Interviewer: How does a small protein grip a surface where acidic side chains sit right beside a greasy patch of leucine and alanine? That is the problem set by this response regulatory domain-containing protein from Pseudomonadota.

The target is: MRHLLIIEDDDDLRHELVELVEALGGHAIGARSGHEALVLLDGACSVDVILCDLRLKAESGLDVLRMLRHRRSTSTTEPTMYLMTGHLDLTAAALSDIATTTSGLFTKPLRTATLRALVAGQTGSTGDA

The starting minibinder, of 63 residues, is: MSEEVRRFIRRLRQYGWLDDPEAMAEVARLARERGLSPGGFERERRRIHKIAIEVLRRERARQ

Computed backbone of the complex, before any changes:
Amino acid sequence: MRHLLIIEDDDDLRHELVELVEALGGHAIGARSGHEALVLLDGACSVDVILCDLRLKAESGLDVLRMLRHRRSTSTTEPTMYLMTGHLDLTAAALSDIATTTSGLFTKPLRTATLRALVAGQTGSTGDA
Amino acid sequence: MSEEVRRFIRRLRQYGWLDDPEAMAEVARLARERGLSPGGFERERRRIHKIAIEVLRRERARQ
Repeated sequence: MRHLLIIEDDDDLRHELVELVEALGGHAIGARSGHEALVLLDGACSVDVILCDLRLKAESGLDVLRMLRHRRSTSTTEPTMYLMTGHLDLTAAALSDIATTTSGLFTKPLRTATLRALVAGQTGSTGDA
Repeated sequence: MSEEVRRFIRRLRQYGWLDDPEAMAEVARLARERGLSPGGFERERRRIHKIAIEVLRRERARQ
């Protein structure tokens, strides 16, 4: 059972994503900012996956994920990090930065198949043994 | 199946919320029963989302 941290400043969308993850059998917590996410991660919370909106009101989601990785660079256990966006009009340079920093980018709204795979650790839909 | 239900299924498929055809059909059926219009999908998105959560939870509870 996987634990997700969802970083999204839109209260309604953040709530919807938490509800979807839980309806699919996962656990989710929400943060509205990079700072809230950092506080949660510094606590006793166990997080397997981070989903972060690329465009947060006050900050870039890519910068948030970089900050979270740098603050935890000495950790031997790191969550898998993804970005999500409502619009995919990105330069090749931006896509390269995303690929270097994260495990992937999803368009919103996230499909239940995508969320189900994240909750299951992608082992439920692949041939990997 | 009514034409309204088919229109809801098309909208659900366009937005990618659900990939399971049986779940999509049940969400569309419940939405129609509750008087939601496929033309008003964006206005009623949160209500349709709550129906999707009901359907997904019912499916898990049967296991």

Designer: It has to cover nonpolar surface without leaving buried charges unpaired. This binder uses its third helix, the end of its first helix and the adjoining loop. Every structure and outcome here is computed, with nothing measured. Each variant is built on the best design so far, the incumbent, and compared with it.

Interviewer: Following the swaps R46Y and L56V, how does the binder compare with the start?

Designer: It is predicted to bind worse, so the start stays. Tyrosine cannot keep R46's salt bridge to target D12, and valine shortens a leucine grazing the greasy patch. No reliable pose emerges, and either helix 3 swap could be responsible.

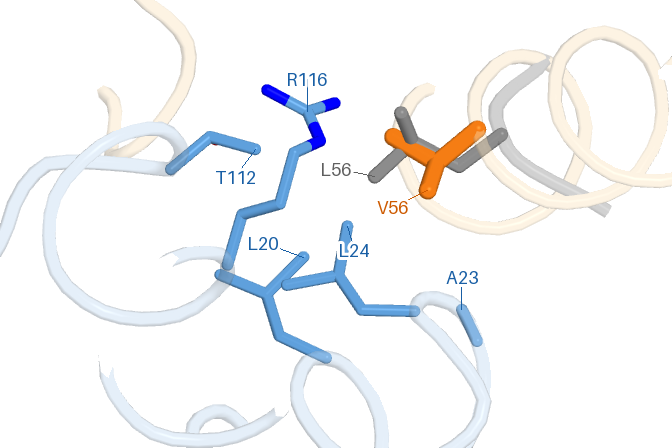
L56V near target L20, A23, L24, T112 and R116, with the old side chain gray, the new one orange and target residues blue. These views use one predicted model apiece and draw its polar contacts as dashes; the text counts only contacts that most of the models share.

Interviewer: Evaluate A25V with R46K: better binder, worse or equivalent?

Designer: Better, as modelled, and both carry forward. Lysine keeps the bridge to target D12, while position 25, in helix 2, makes no lasting contact either way. Binder K50 gains a bridge to target E19 and binder W17 settles against target T112, though binder Y15 eases off target P109. The benefit may be indirect.

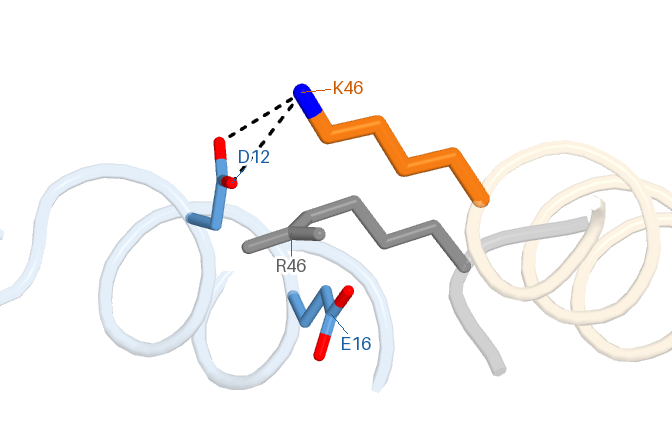
R46K beside target D12 and E16.

Interviewer: Briefly, how do L56Y and R60K change binding?

Designer: They sharply erode predicted binding. In the incumbent, both helix 3 residues lie against target L24, and R60 also meets target G25. The variant has no dependable pose; perhaps tyrosine is too bulky here.

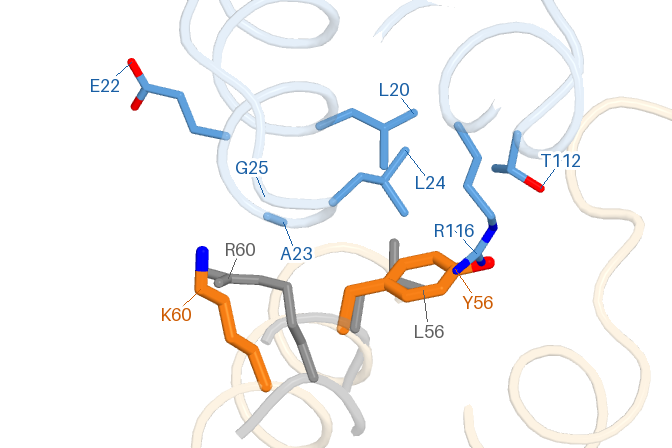
L56Y and R60K with target L20, E22, A23, L24, G25, T112 and R116.

Interviewer: Where does H49F rank against the incumbent?

Designer: Far above it in predicted binding, and it takes over. Histidine, in helix 3, rests against target E16 and L20 and hydrogen-bonds to target E19. Phenylalanine gives up that bond and packs against all three, while binder W17 gains a hydrogen bond to target E16. A nonpolar ring probably suits the leucine and the glutamates' carbon stems better.

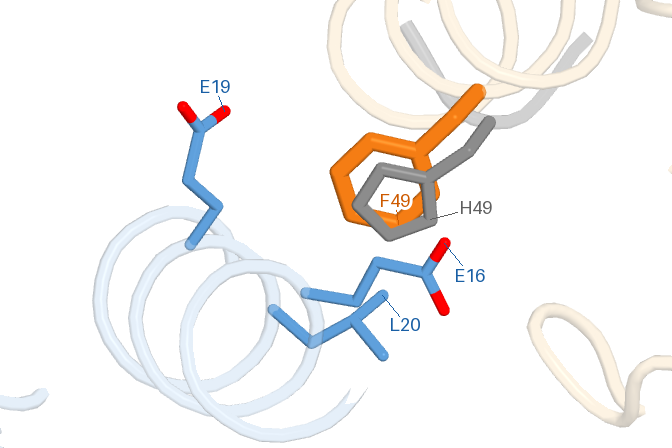
H49F among target E16, E19 and L20.

Interviewer: Does binding survive W17R and R60L intact?

Designer: No, it is expected to weaken greatly. The loop's tryptophan covers target E16 and L20, and its backbone bonds to target T112. Arginine offers only a salt bridge to that glutamate. Leucine keeps R60's contacts, so losing the large ring is the likelier cause.

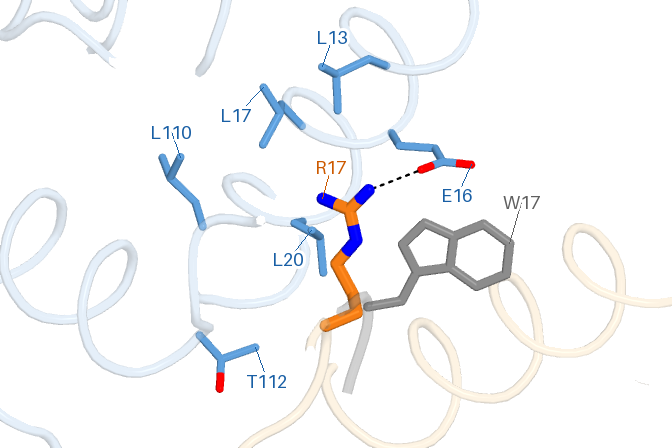
W17R with target L13, E16, L17, L20, L110 and T112.

Interviewer: Were the binder to carry R60H, how would it fare?

Designer: Likely on par, by prediction, so the incumbent stays. Histidine lies against target L24 and G25 as arginine does, suggesting that this contact needs no full positive charge.

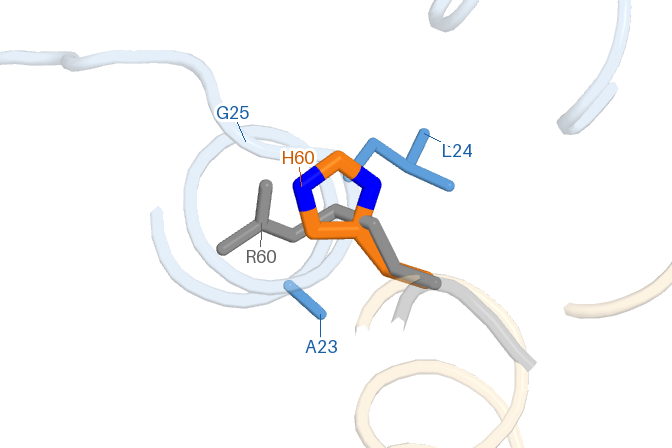
R60H beside target A23, L24 and G25.

Interviewer: After R45F and E59D, how does it compare?

Designer: It binds worse in the prediction. Binder R45, in helix 3, loses its salt bridge to target E16, which phenylalanine only skims, and binder W17 lets go of that glutamate too. Aspartate drops E59's faint contact with target R116. The missing bridge seems the larger cost.

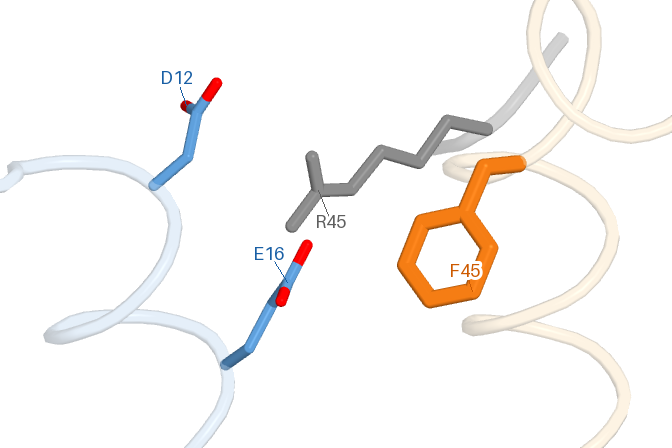
R45F near target D12 and E16.

Interviewer: Is R45K with L56H better, worse or equivalent?

Designer: A far worse predicted binder. There is no trustworthy pose to inspect. Lysine retains the charge that pairs with target E16 but has less reach, and histidine brings polarity to the greasy patch. Either could matter.

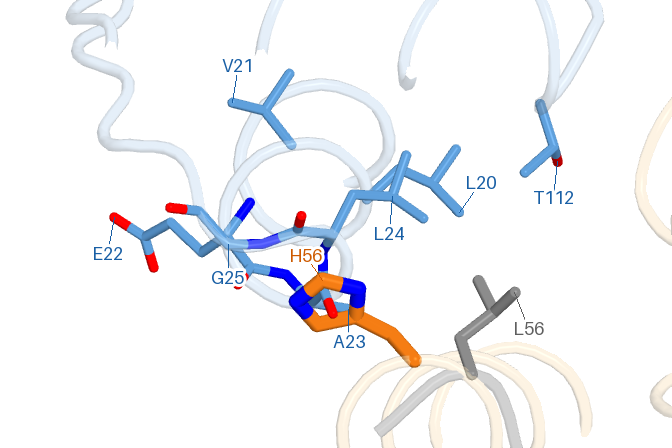
L56H, laid onto the incumbent's pose, with target L20, V21, E22, A23, L24, G25 and T112.

Interviewer: What do G39D and K46R do to binding?

Designer: They leave computed binding about as it is, and neither is kept. Loop position 39 makes no stable target contact, and arginine bridges to target D12 just as lysine does. That cautions against crediting R46K alone for the earlier gain.

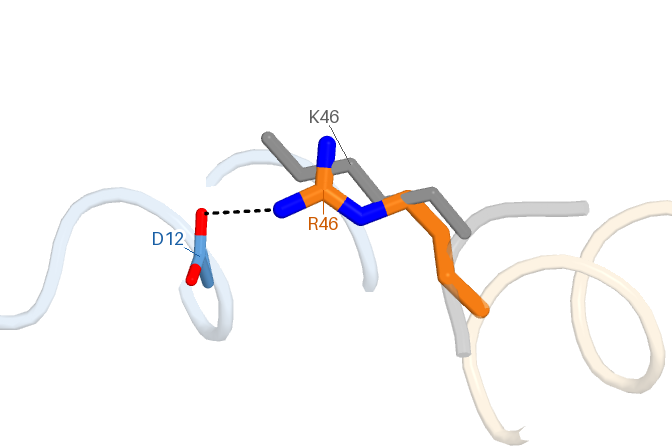
K46R beside target D12.

Interviewer: How should D19H with F49A be ranked?

Designer: Far below the incumbent, as predicted. In the binder's loop, D19 bridges to target R111 and hydrogen-bonds to the backbone of target T112 and A113. Histidine removes its negative charge, while alanine removes the ring covering target L20. Both losses look costly, but no credible pose remains to examine.

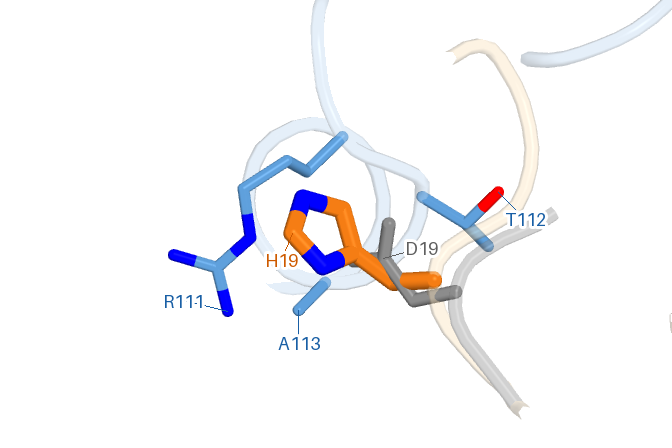
D19H, laid onto the incumbent's pose, with target R111, T112 and A113.

Interviewer: Does binding come through L56A intact?

Designer: No, modelled binding falls steeply. Leucine only brushes target L20, A23, L24 and T112, and alanine just reaches A23. Binder D19 gains a bridge to target R116, evidently without compensating. This lone swap shows that light contact can disguise an important residue, perhaps one that shields the patch from water.

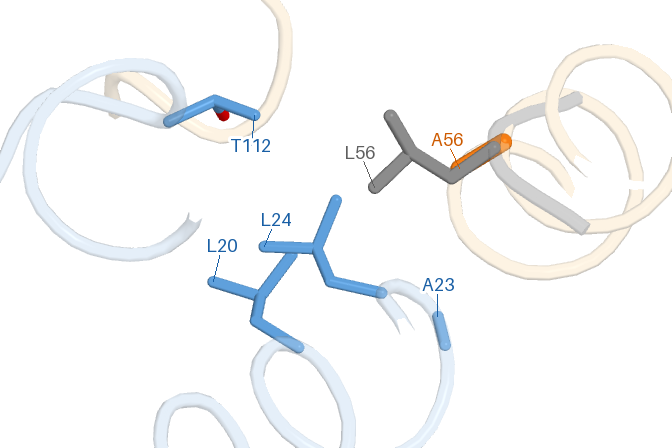
L56A with target L20, A23, L24 and T112.

Interviewer: How would a binder carrying R57K and E59D fare?

Designer: About equally in the prediction, so nothing is adopted. Lysine rests on target A23 as arginine does, presumably through its carbon chain. Aspartate again loses the glancing contact with target R116, which points to R45F as the earlier liability.

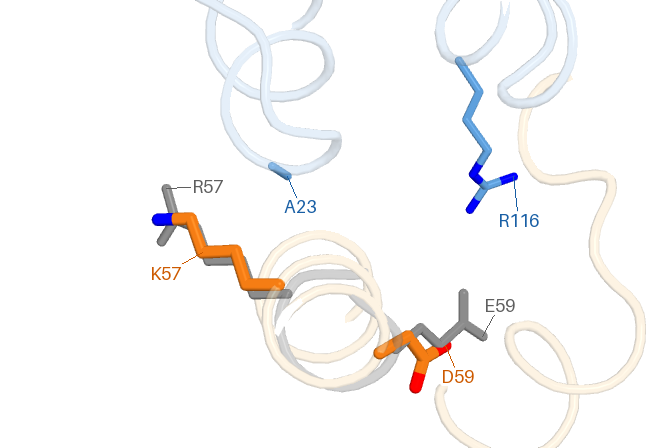
R57K and E59D with target A23 and R116.

Interviewer: Following D19I and F49W, how does binding compare?

Designer: It is predicted to be much worse. Isoleucine cannot reproduce D19's polar bonds, and tryptophan may be too large for F49's seat against target E16, E19 and L20. Without a convincing pose, both explanations are inferences.

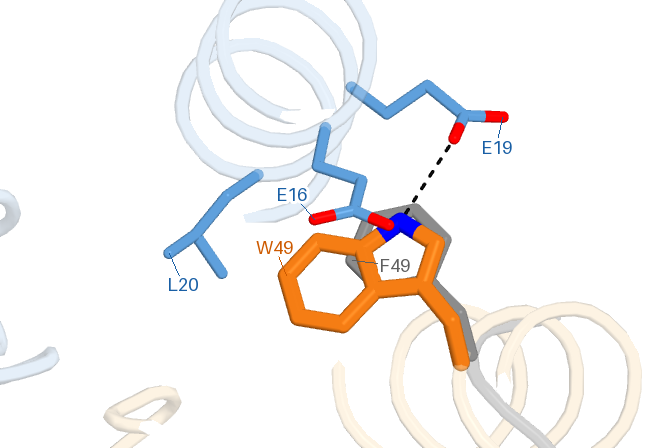
F49W among target E16, E19 and L20.

Interviewer: Evaluate D19Y with F49Y.

Designer: A much worse binder, as computed, and its placement is uncertain. One tyrosine removes the charge facing target R111; the other adds a hydroxyl to the ring beside target L20. Because these positions again change together, the blame cannot be divided.

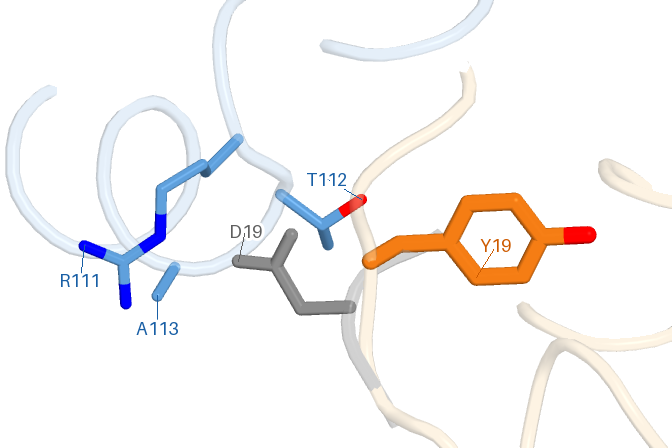
D19Y, laid onto the incumbent's pose, with target R111, T112 and A113.

Interviewer: How does Q14M change binding?

Designer: Predicted binding hardly moves, and the incumbent stays. Both side chains merely graze target P109 from helix 1, so polarity probably matters little there.

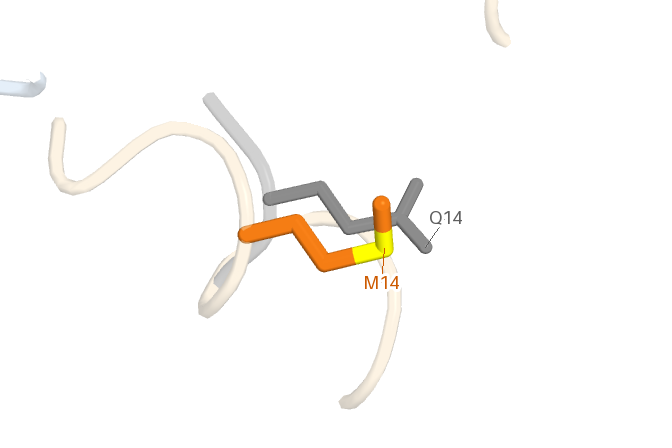
Q14M, with no target residue close enough to be drawn.

Interviewer: Where does Y15T with E44Q rank?

Designer: Above the incumbent in predicted binding, and both are kept. Threonine lightly touches target L110 as well as P109, while position 44, in helix 3, has no steady contact before or after. Binder G16 gains backbone hydrogen bonds to target T112, and binder D19 bridges to target R116. A smaller residue at the end of helix 1 may let the loop settle, though neither swap is tested alone.

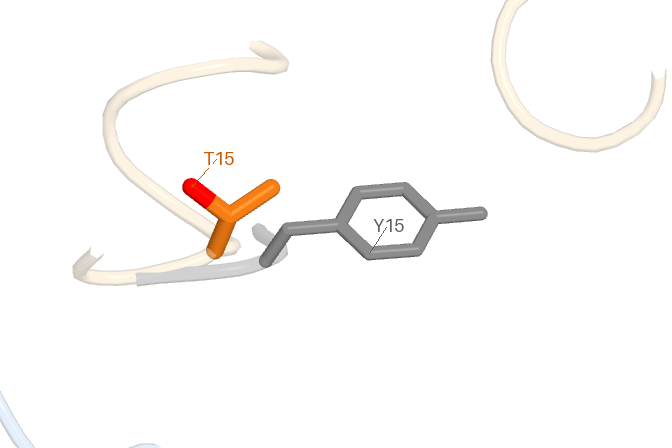
Y15T, with no target residue close enough to be drawn.

Interviewer: Which design is best overall?

Designer: The one carrying Y15T, A25V, E44Q, R46K and H49F. It is predicted to bind far better than the start, with a confidently modelled interface.

Its sequence is: MSEEVRRFIRRLRQTGWLDDPEAMVEVARLARERGLSPGGFERQRKRIFKIAIEVLRRERARQ

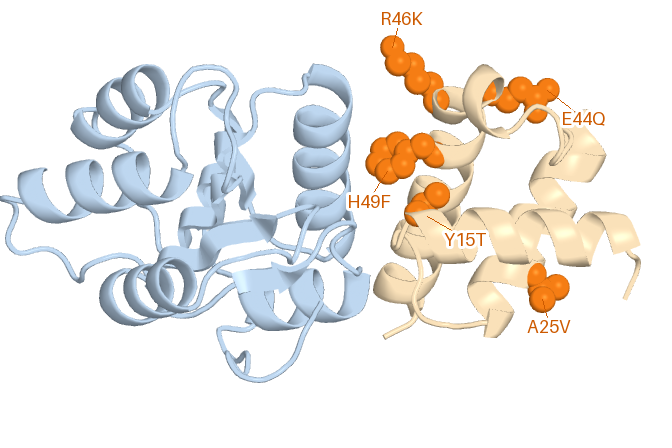
The final complex, with the target pale blue, the binder pale orange and side chains that differ from the start as orange spheres.

Interviewer: What does this target want from a binder?

Designer: The predictions favor a nonpolar face on helix 3. Phenylalanine at 49 is the clearest single gain, I53 lies across target E19, L20 and A23, and leucine is preferred at 56, where every variant with a replacement fares worse. Next to that face they favor positive side chains: arginine at 45 for target E16, and lysine or arginine at 46 for target D12. Binder positions 57 and 60 are more forgiving, accepting lysine and histidine respectively.

In the binder's loop, they favor G16's backbone bonding to target T112, tryptophan at 17 over target E16 and L20, and aspartate at 19 by target A113 and R116. They argue against shrinking binder L56 and, on the less direct evidence of paired swaps, against making it aromatic or polar, replacing W17 or F49, or removing the charges at 19, 45 and 46.